Client: How does a binder grip a helical surface where greasy and aromatic side chains lie among lysines, so that covering one kind means accommodating the other? My target is an arsenate reductase from Flammeovirgaceae, and I have an 85-residue minibinder.

Target sequence: MKNEILFVYNSNKHEDKKALGYVKTMQHHKVKEFDVQKDIFTELQLLEIAQKLGASPEILMDKTSDIFKQNFKGKDLSTSDIPTVLRENTDLISTPILIYHDRAKILASGYELIKDDMDEKHIKVKDSVSDGEK

Starting binder: MSEILKKLQSIGEELIEAVANGNADLAEEIEELSESISDDHKDDDAVVVFAGNIQLKARVGLEYFTADELREKIEAALKVALELE

The predicted pose of the binder on its target:
Amino acid sequence: MKNEILFVYNSNKHEDKKALGYVKTMQHHKVKEFDVQKDIFTELQLLEIAQKLGASPEILMDKTSDIFKQNFKGKDLSTSDIPTVLRENTDLISTPILIYHDRAKILASGYELIKDDMDEKHIKVKDSVSDGEK
Amino acid sequence: MSEILKKLQSIGEELIEAVANGNADLAEEIEELSESISDDHKDDDAVVVFAGNIQLKARVGLEYFTADELREKIEAALKVALELE
């Protein structure tokens, strides 16, 4: 669909569920939900998300997570291993991710959603999600 | 509608008044209360959605919302929460 947002989140993360609640109140777009705890990304899908973020797959590893710090910090992972590791360790995936057409953004907080929504309403129509990483 | 959602609806009305009056102290109290309610009901998706919406809006509300915009957004959040009940 042309106005569809894909919202990738982790239902075990309370802050992701709060952000999902806000996204579902946005009336400008249809929201498709992807809960990483209930659905499984293919390795190709994870690579496509990284491409939309404009980065290598390492951007999808949440380096602030306990699982990263306990199990992966200081280890040599090849870029080709990262999609497999993410599929095997869903709490490691950097969520939430907002995906719109050919762009994606990892949200640091729900405040980014509110700021973008209000800016679009008051100033200009934006193309979609801000992708300030690229 | 559950008693917790009714309580949150009243809290949402208080936030609208806080924004209308520029009452930053009340908005901060509402943010903390909404966060506590959502944290205490993590398994209740309707409560998490509505309380989380109020919490997020309370944190930035004076900066980013008029009272009329906030009323519209809070009403939309309640509608989403009721669909999850």

Consultant: It has to match both shape and charge. All structures and binding effects I describe are computed predictions, not measurements. At the start, binder S38 and D39 hydrogen-bond to target H14. The binder's third helix runs past target K17, K18 and G21 to a hydrophobic patch around Y111 and I114, while its fourth helix reaches target K24, T25 and D117.

Client: What does E31D+L56I+E72A do to the binder?

Consultant: It is predicted to weaken binding greatly. Binder L56 originally rests against target G110, Y111 and I114, whereas E31 and E72 only graze the target. The mutant has no reliable pose. Isoleucine's branch near the backbone may fit that patch badly, but the three changes cannot be separated. The starting design remains the current lead.

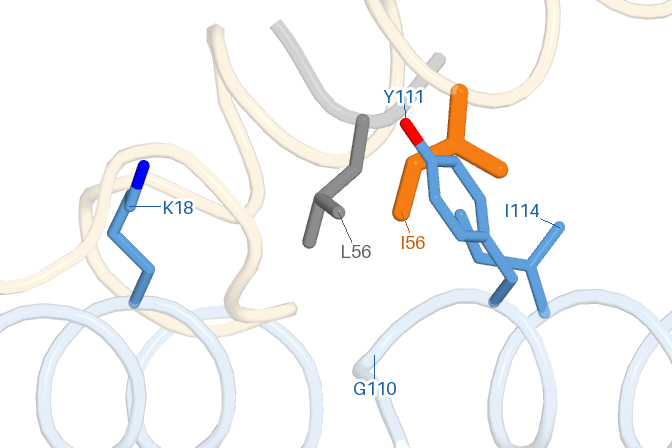
L56I overlaid on the earlier pose near target K18, G110, Y111 and I114, with the old side chain gray, the new one orange and target residues blue. Dashes in these pictures mark polar contacts in a single prediction; the description keeps to bonds found in a majority of the models.

Client: And Y64R+A76I?

Consultant: This mutant is a better predicted binder and becomes the current lead. Binder Y64 lay against target K115 and M118; arginine instead hydrogen-bonds to the K115 backbone and forms a salt bridge with D117, which binder K73 gives up. In the fourth helix, A76 hardly reached target T25, while the larger isoleucine covers T25 and Q27. Either change could be responsible.

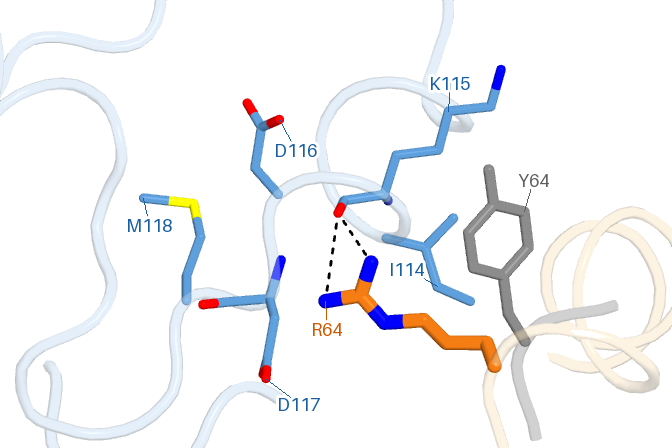
Y64R beside target I114, K115, D116, D117 and M118.

Client: What about L56M?

Consultant: It is predicted to stabilize the complex, so we carry it forward. Methionine touches the same target residues as leucine did in the current lead: Y22, G110 and Y111. Its flexible, unbranched chain may settle better between the aromatic rings, although the contacts alone do not show why.

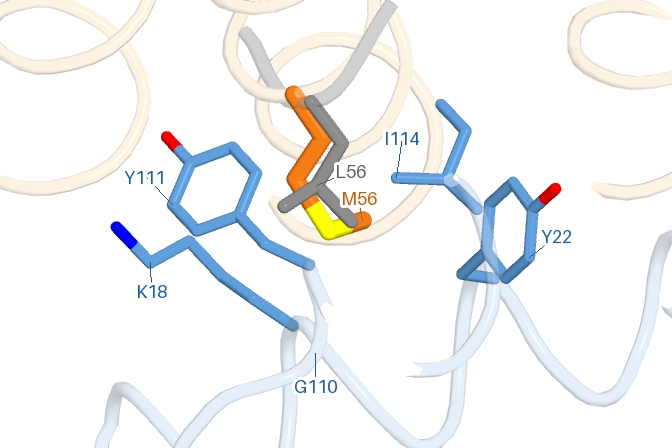
L56M among target K18, Y22, G110, Y111 and I114.

Client: How does V49T fare?

Consultant: The change is predicted to be helpful and joins the current lead. Both side chains sit in the third helix against target G21. Threonine keeps valine's shape and adds a hydroxyl, but no new hydrogen bond appears, so the gain is unexplained.

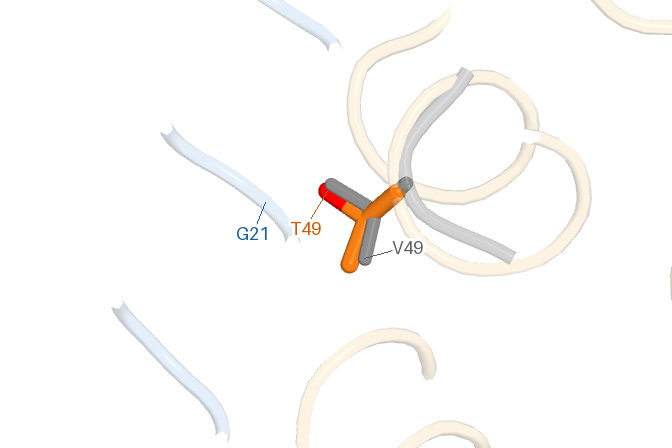
V49T facing target G21.

Client: Suppose we make R64K.

Consultant: That is predicted to be harmless, with no clear gain, so arginine stays. Binder R64 hydrogen-bonds to the backbone of target I114 and K115 and pairs with D117. Lysine retains only the I114 bond, which suggests that this salt bridge is dispensable.

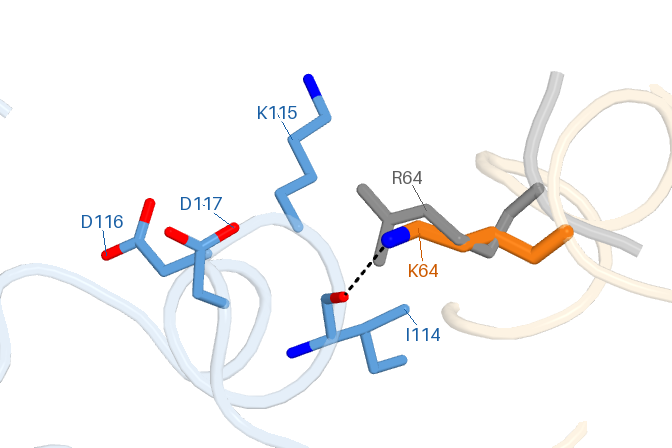
R64K near target I114, K115, D116 and D117.

Client: What happens with V48N+N53K+V80A?

Consultant: It is a far poorer predicted binder, and we leave it behind. Binder V48 packs against target H14, K17 and K18, N53 hydrogen-bonds to the G21 backbone, and V80 covers K24 and T25. No dependable pose emerges for the mutant. Removing hydrophobic surface while adding a positive charge near target lysines could explain that, without singling out any change.

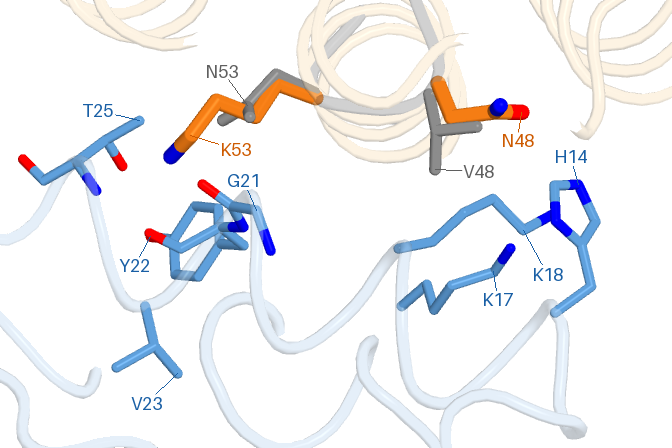
N53K and V48N overlaid on the earlier pose near target H14, K17, K18, G21, Y22, V23 and T25.

Client: And restoring starting residues with M56L+R64Y+I76A?

Consultant: The mutant is predicted to bind more weakly, so the current lead stands. Leucine lacks the contact that methionine makes here with target K18. Tyrosine trades arginine's polar bonds for packing on target M118, and alanine largely withdraws from target T25 and Q27. This agrees with the earlier gains but does not apportion them.

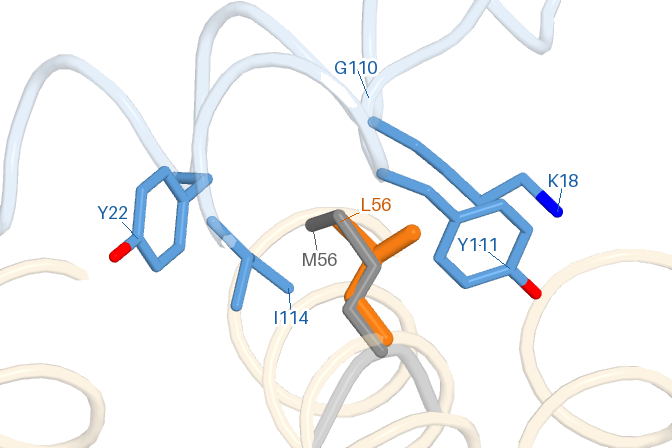
M56L among target K18, Y22, G110, Y111 and I114.

Client: What does V80E do?

Consultant: It is predicted to destabilize the complex, and valine stays. Glutamate forms a salt bridge with target K24 but loses valine's contact with T25, and binder K73 parts from target E120. An exposed ion pair competes with water, so it may not repay the lost packing, even with new contacts from binder D45 and N53.

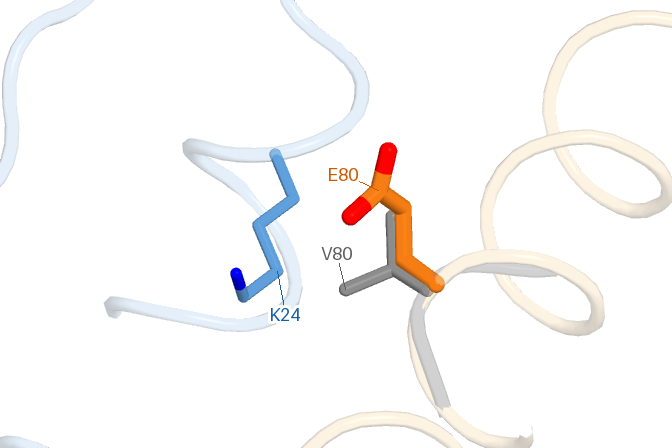
V80E beside target K24, with the old binder overlaid on the new pose.

Client: How about E14K+Q55E+K57L?

Consultant: Together they are predicted to strengthen binding, making this the current lead. Binder Q55 hydrogen-bonded to target K18 and Y111; glutamate forms a salt bridge with K18 instead. Binder position 14, in the first helix, has no lasting target contact, and 57 only brushes target Y22 afterward. The new charge pair is the likeliest contributor, though it is not isolated here.

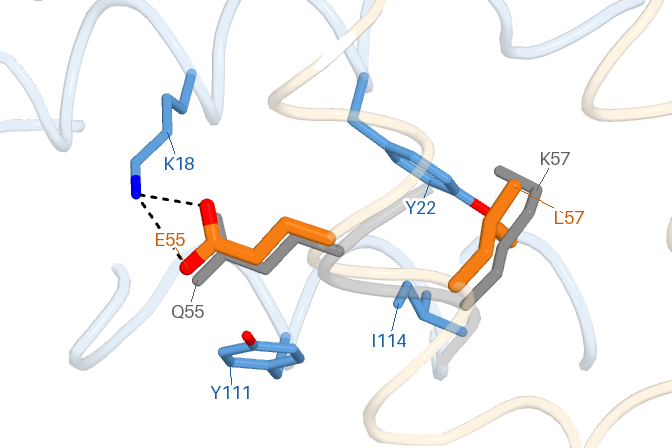
Q55E and K57L near target K18, Y22, Y111 and I114.

Client: What if we reverse that charge with E55K?

Consultant: The change is predicted to be very harmful, so glutamate stays. The salt bridge gives way to a positive charge beside target K18. Lysine does lean on target Y111, but binder V60 loses its contact there. Repulsion probably dominates, which supports keeping an acid at 55.

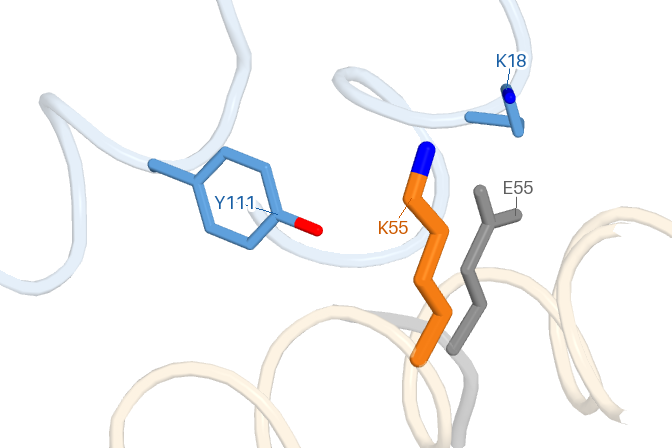
E55K beside target K18 and Y111.

Client: And S38I?

Consultant: This mutant is predicted to bind far more weakly and is dropped. Serine, in the second helix, hydrogen-bonds to target H14; isoleucine cannot, and packs against target K18. Binder D39 and V48 also lose H14, so the added bulk seems to disturb the whole neighborhood.

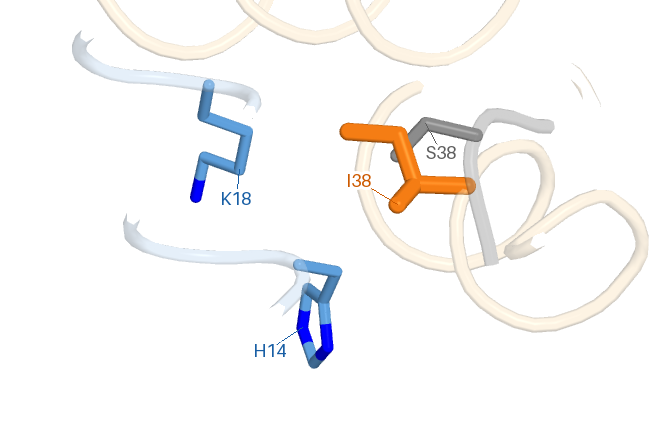
S38I near target H14 and K18.

Client: What comes of N53L+I76L?

Consultant: It is a poorer predicted binder, so neither change is kept. Leucine at 53 touches target Y22 and T25 but cannot make asparagine's hydrogen bond to the G21 backbone. Leucine at 76 still covers target T25 and Q27, while binder V80 slips off T25. The lost hydrogen bond is a plausible cause, but 76 may contribute.

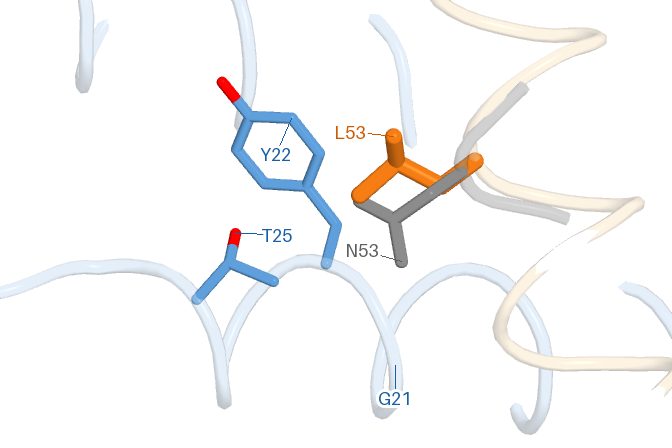
N53L near target G21, Y22 and T25.

Client: What about E69S?

Consultant: It is predicted to leave binding about the same, and the current lead is unchanged. Binder E69, in the fourth helix, only skims target M118, and serine makes no persistent contact. There seems to be little to lose at this position.

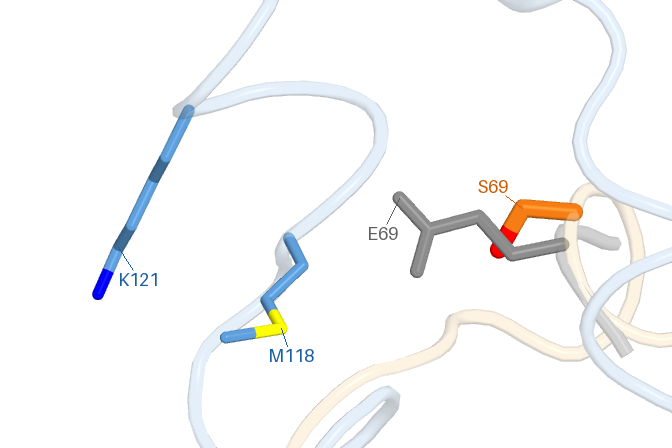
E69S near target M118 and K121.

Client: How does M56F compare?

Consultant: It is predicted to be harmless but no better, so methionine stays. Phenylalanine keeps target Y22, G110 and I114, exchanging Y111 for K18. The patch apparently has room for a ring without rewarding it.

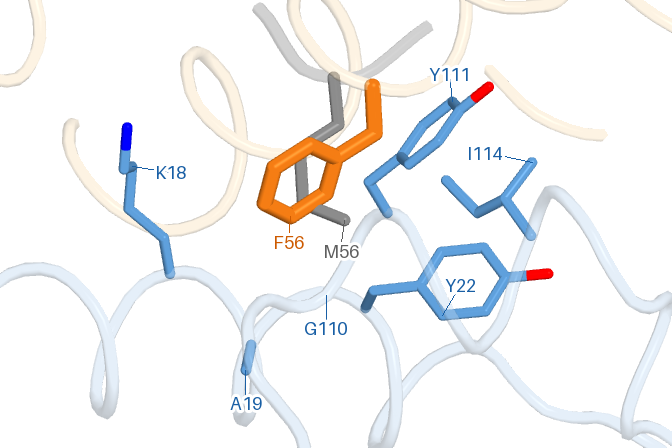
M56F among target K18, A19, Y22, G110, Y111 and I114.

Client: And E31Y+M56F?

Consultant: Predicted binding is essentially unchanged, and we keep the current lead. Phenylalanine now holds all of methionine's partners plus target K18 and A19, though binder V60 leaves Y111. Tyrosine at 31, like glutamate, scarcely meets target Y111. Touching more residues need not improve the fit.

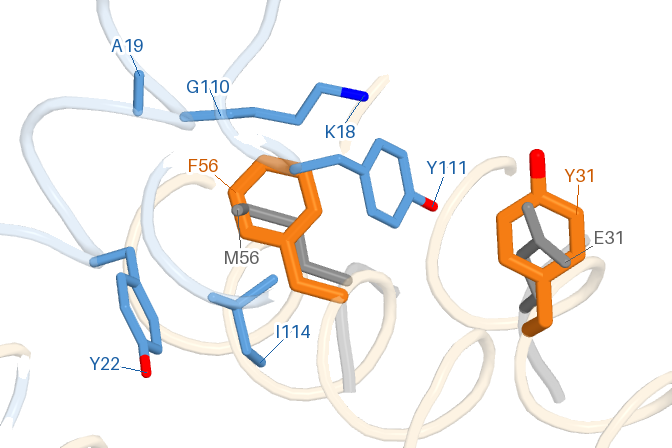
M56F and E31Y near target K18, A19, Y22, G110, Y111 and I114.

Client: What does K79R do?

Consultant: It is predicted to be neutral and is not adopted. Neither side chain engages the target steadily from this fourth-helix position. Binder S38 loses its hydrogen bond to target H14 at no evident cost, hinting that serine's small size matters more than that bond.

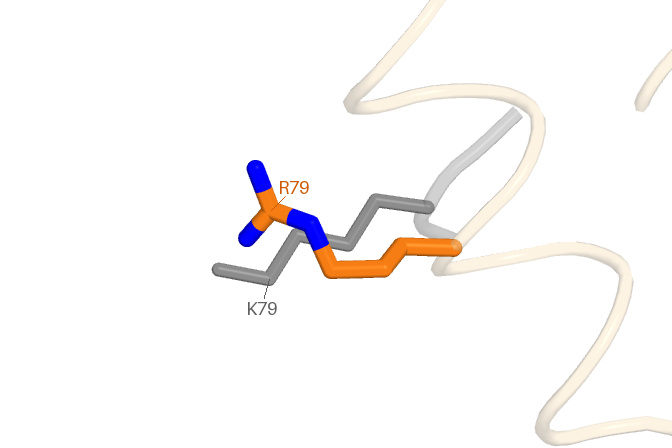
K79R, with no target residue close enough to draw.

Client: How about K42E+M56N+V80E?

Consultant: The combination is predicted to destabilize the complex severely and is set aside. Binder K42, in a loop, lies against target H14, M56 fills the hydrophobic patch, and V80 covers target K24 and T25. The mutant's placement is too uncertain to assign contacts. V80E was unfavorable alone, and polar asparagine probably suits the patch poorly, but their shares and that of K42E are unknown.

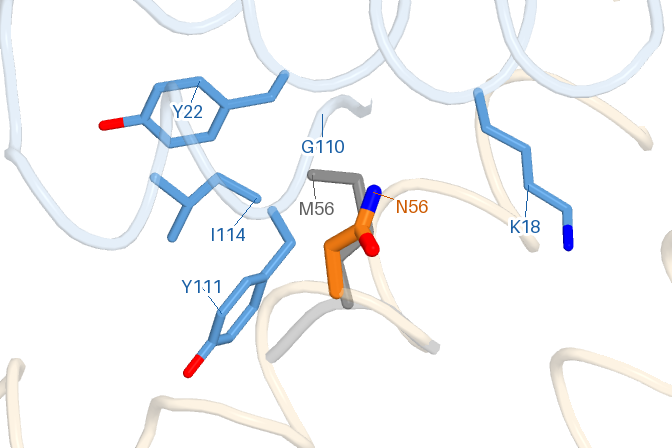
M56N with target K18, Y22, G110, Y111 and I114.

Client: And S38N+V80N?

Consultant: It is predicted to weaken binding sharply, so the current lead holds. Asparagine at 38 still hydrogen-bonds to target H14 and also touches K18, but binder D39 loses H14, as with S38I. Asparagine at 80 bonds to the target K24 backbone and gives up T25, which glutamate also lost. Crowding at 38 and poorer packing at 80 may both count.

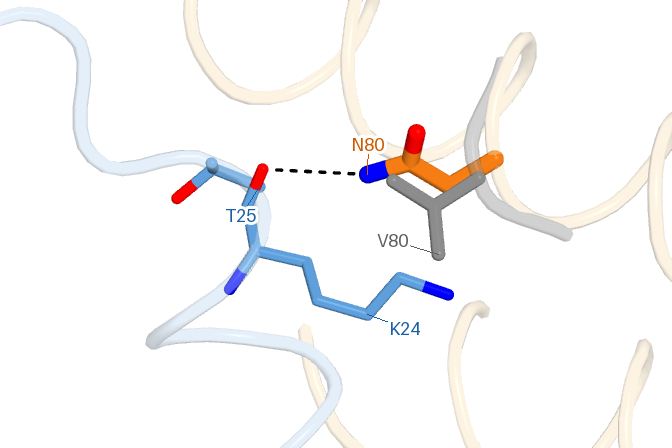
V80N beside target K24 and T25, with the old binder overlaid on the new pose.

Client: Which design is best overall?

Consultant: The current lead, E14K+V49T+Q55E+L56M+K57L+Y64R+A76I relative to the start. It is predicted to bind far more tightly than the starting design, with a confidently modelled interface.

Final binder: MSEILKKLQSIGEKLIEAVANGNADLAEEIEELSESISDDHKDDDAVVTFAGNIEMLARVGLERFTADELREKIEIALKVALELE

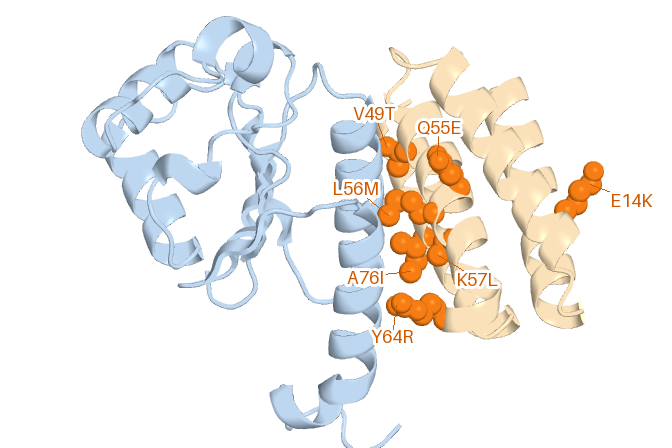
The whole final complex, with the target pale blue, the binder pale orange and side chains that differ from the start as orange spheres.

Client: So what does this target want from a binder?

Consultant: The predictions favor a hydrophobic center with well-placed polar groups around it. Binder 56 suits methionine or phenylalanine against target Y22, G110 and I114, with V60 and F65 packing alongside. An acid at 55 complements target K18, and threonine is preferred to valine over target G21.

At one end, they favor small serine at 38, with D39, K42 and V48 gathered around target H14. At the other, they favor valine at 80 over target K24 and T25. Asparagine at 53, bonding to the target backbone, and isoleucine at 76, covering target T25 and Q27, also look worth keeping, though they were only changed in combinations. Arginine and lysine serve equally at 64, and 69 and 79 tolerate the changes tried.

The predictions argue against a positive charge at 55, bulk at 38, probably a short polar residue at 56, and trading the packing at 80 for an exposed polar bond.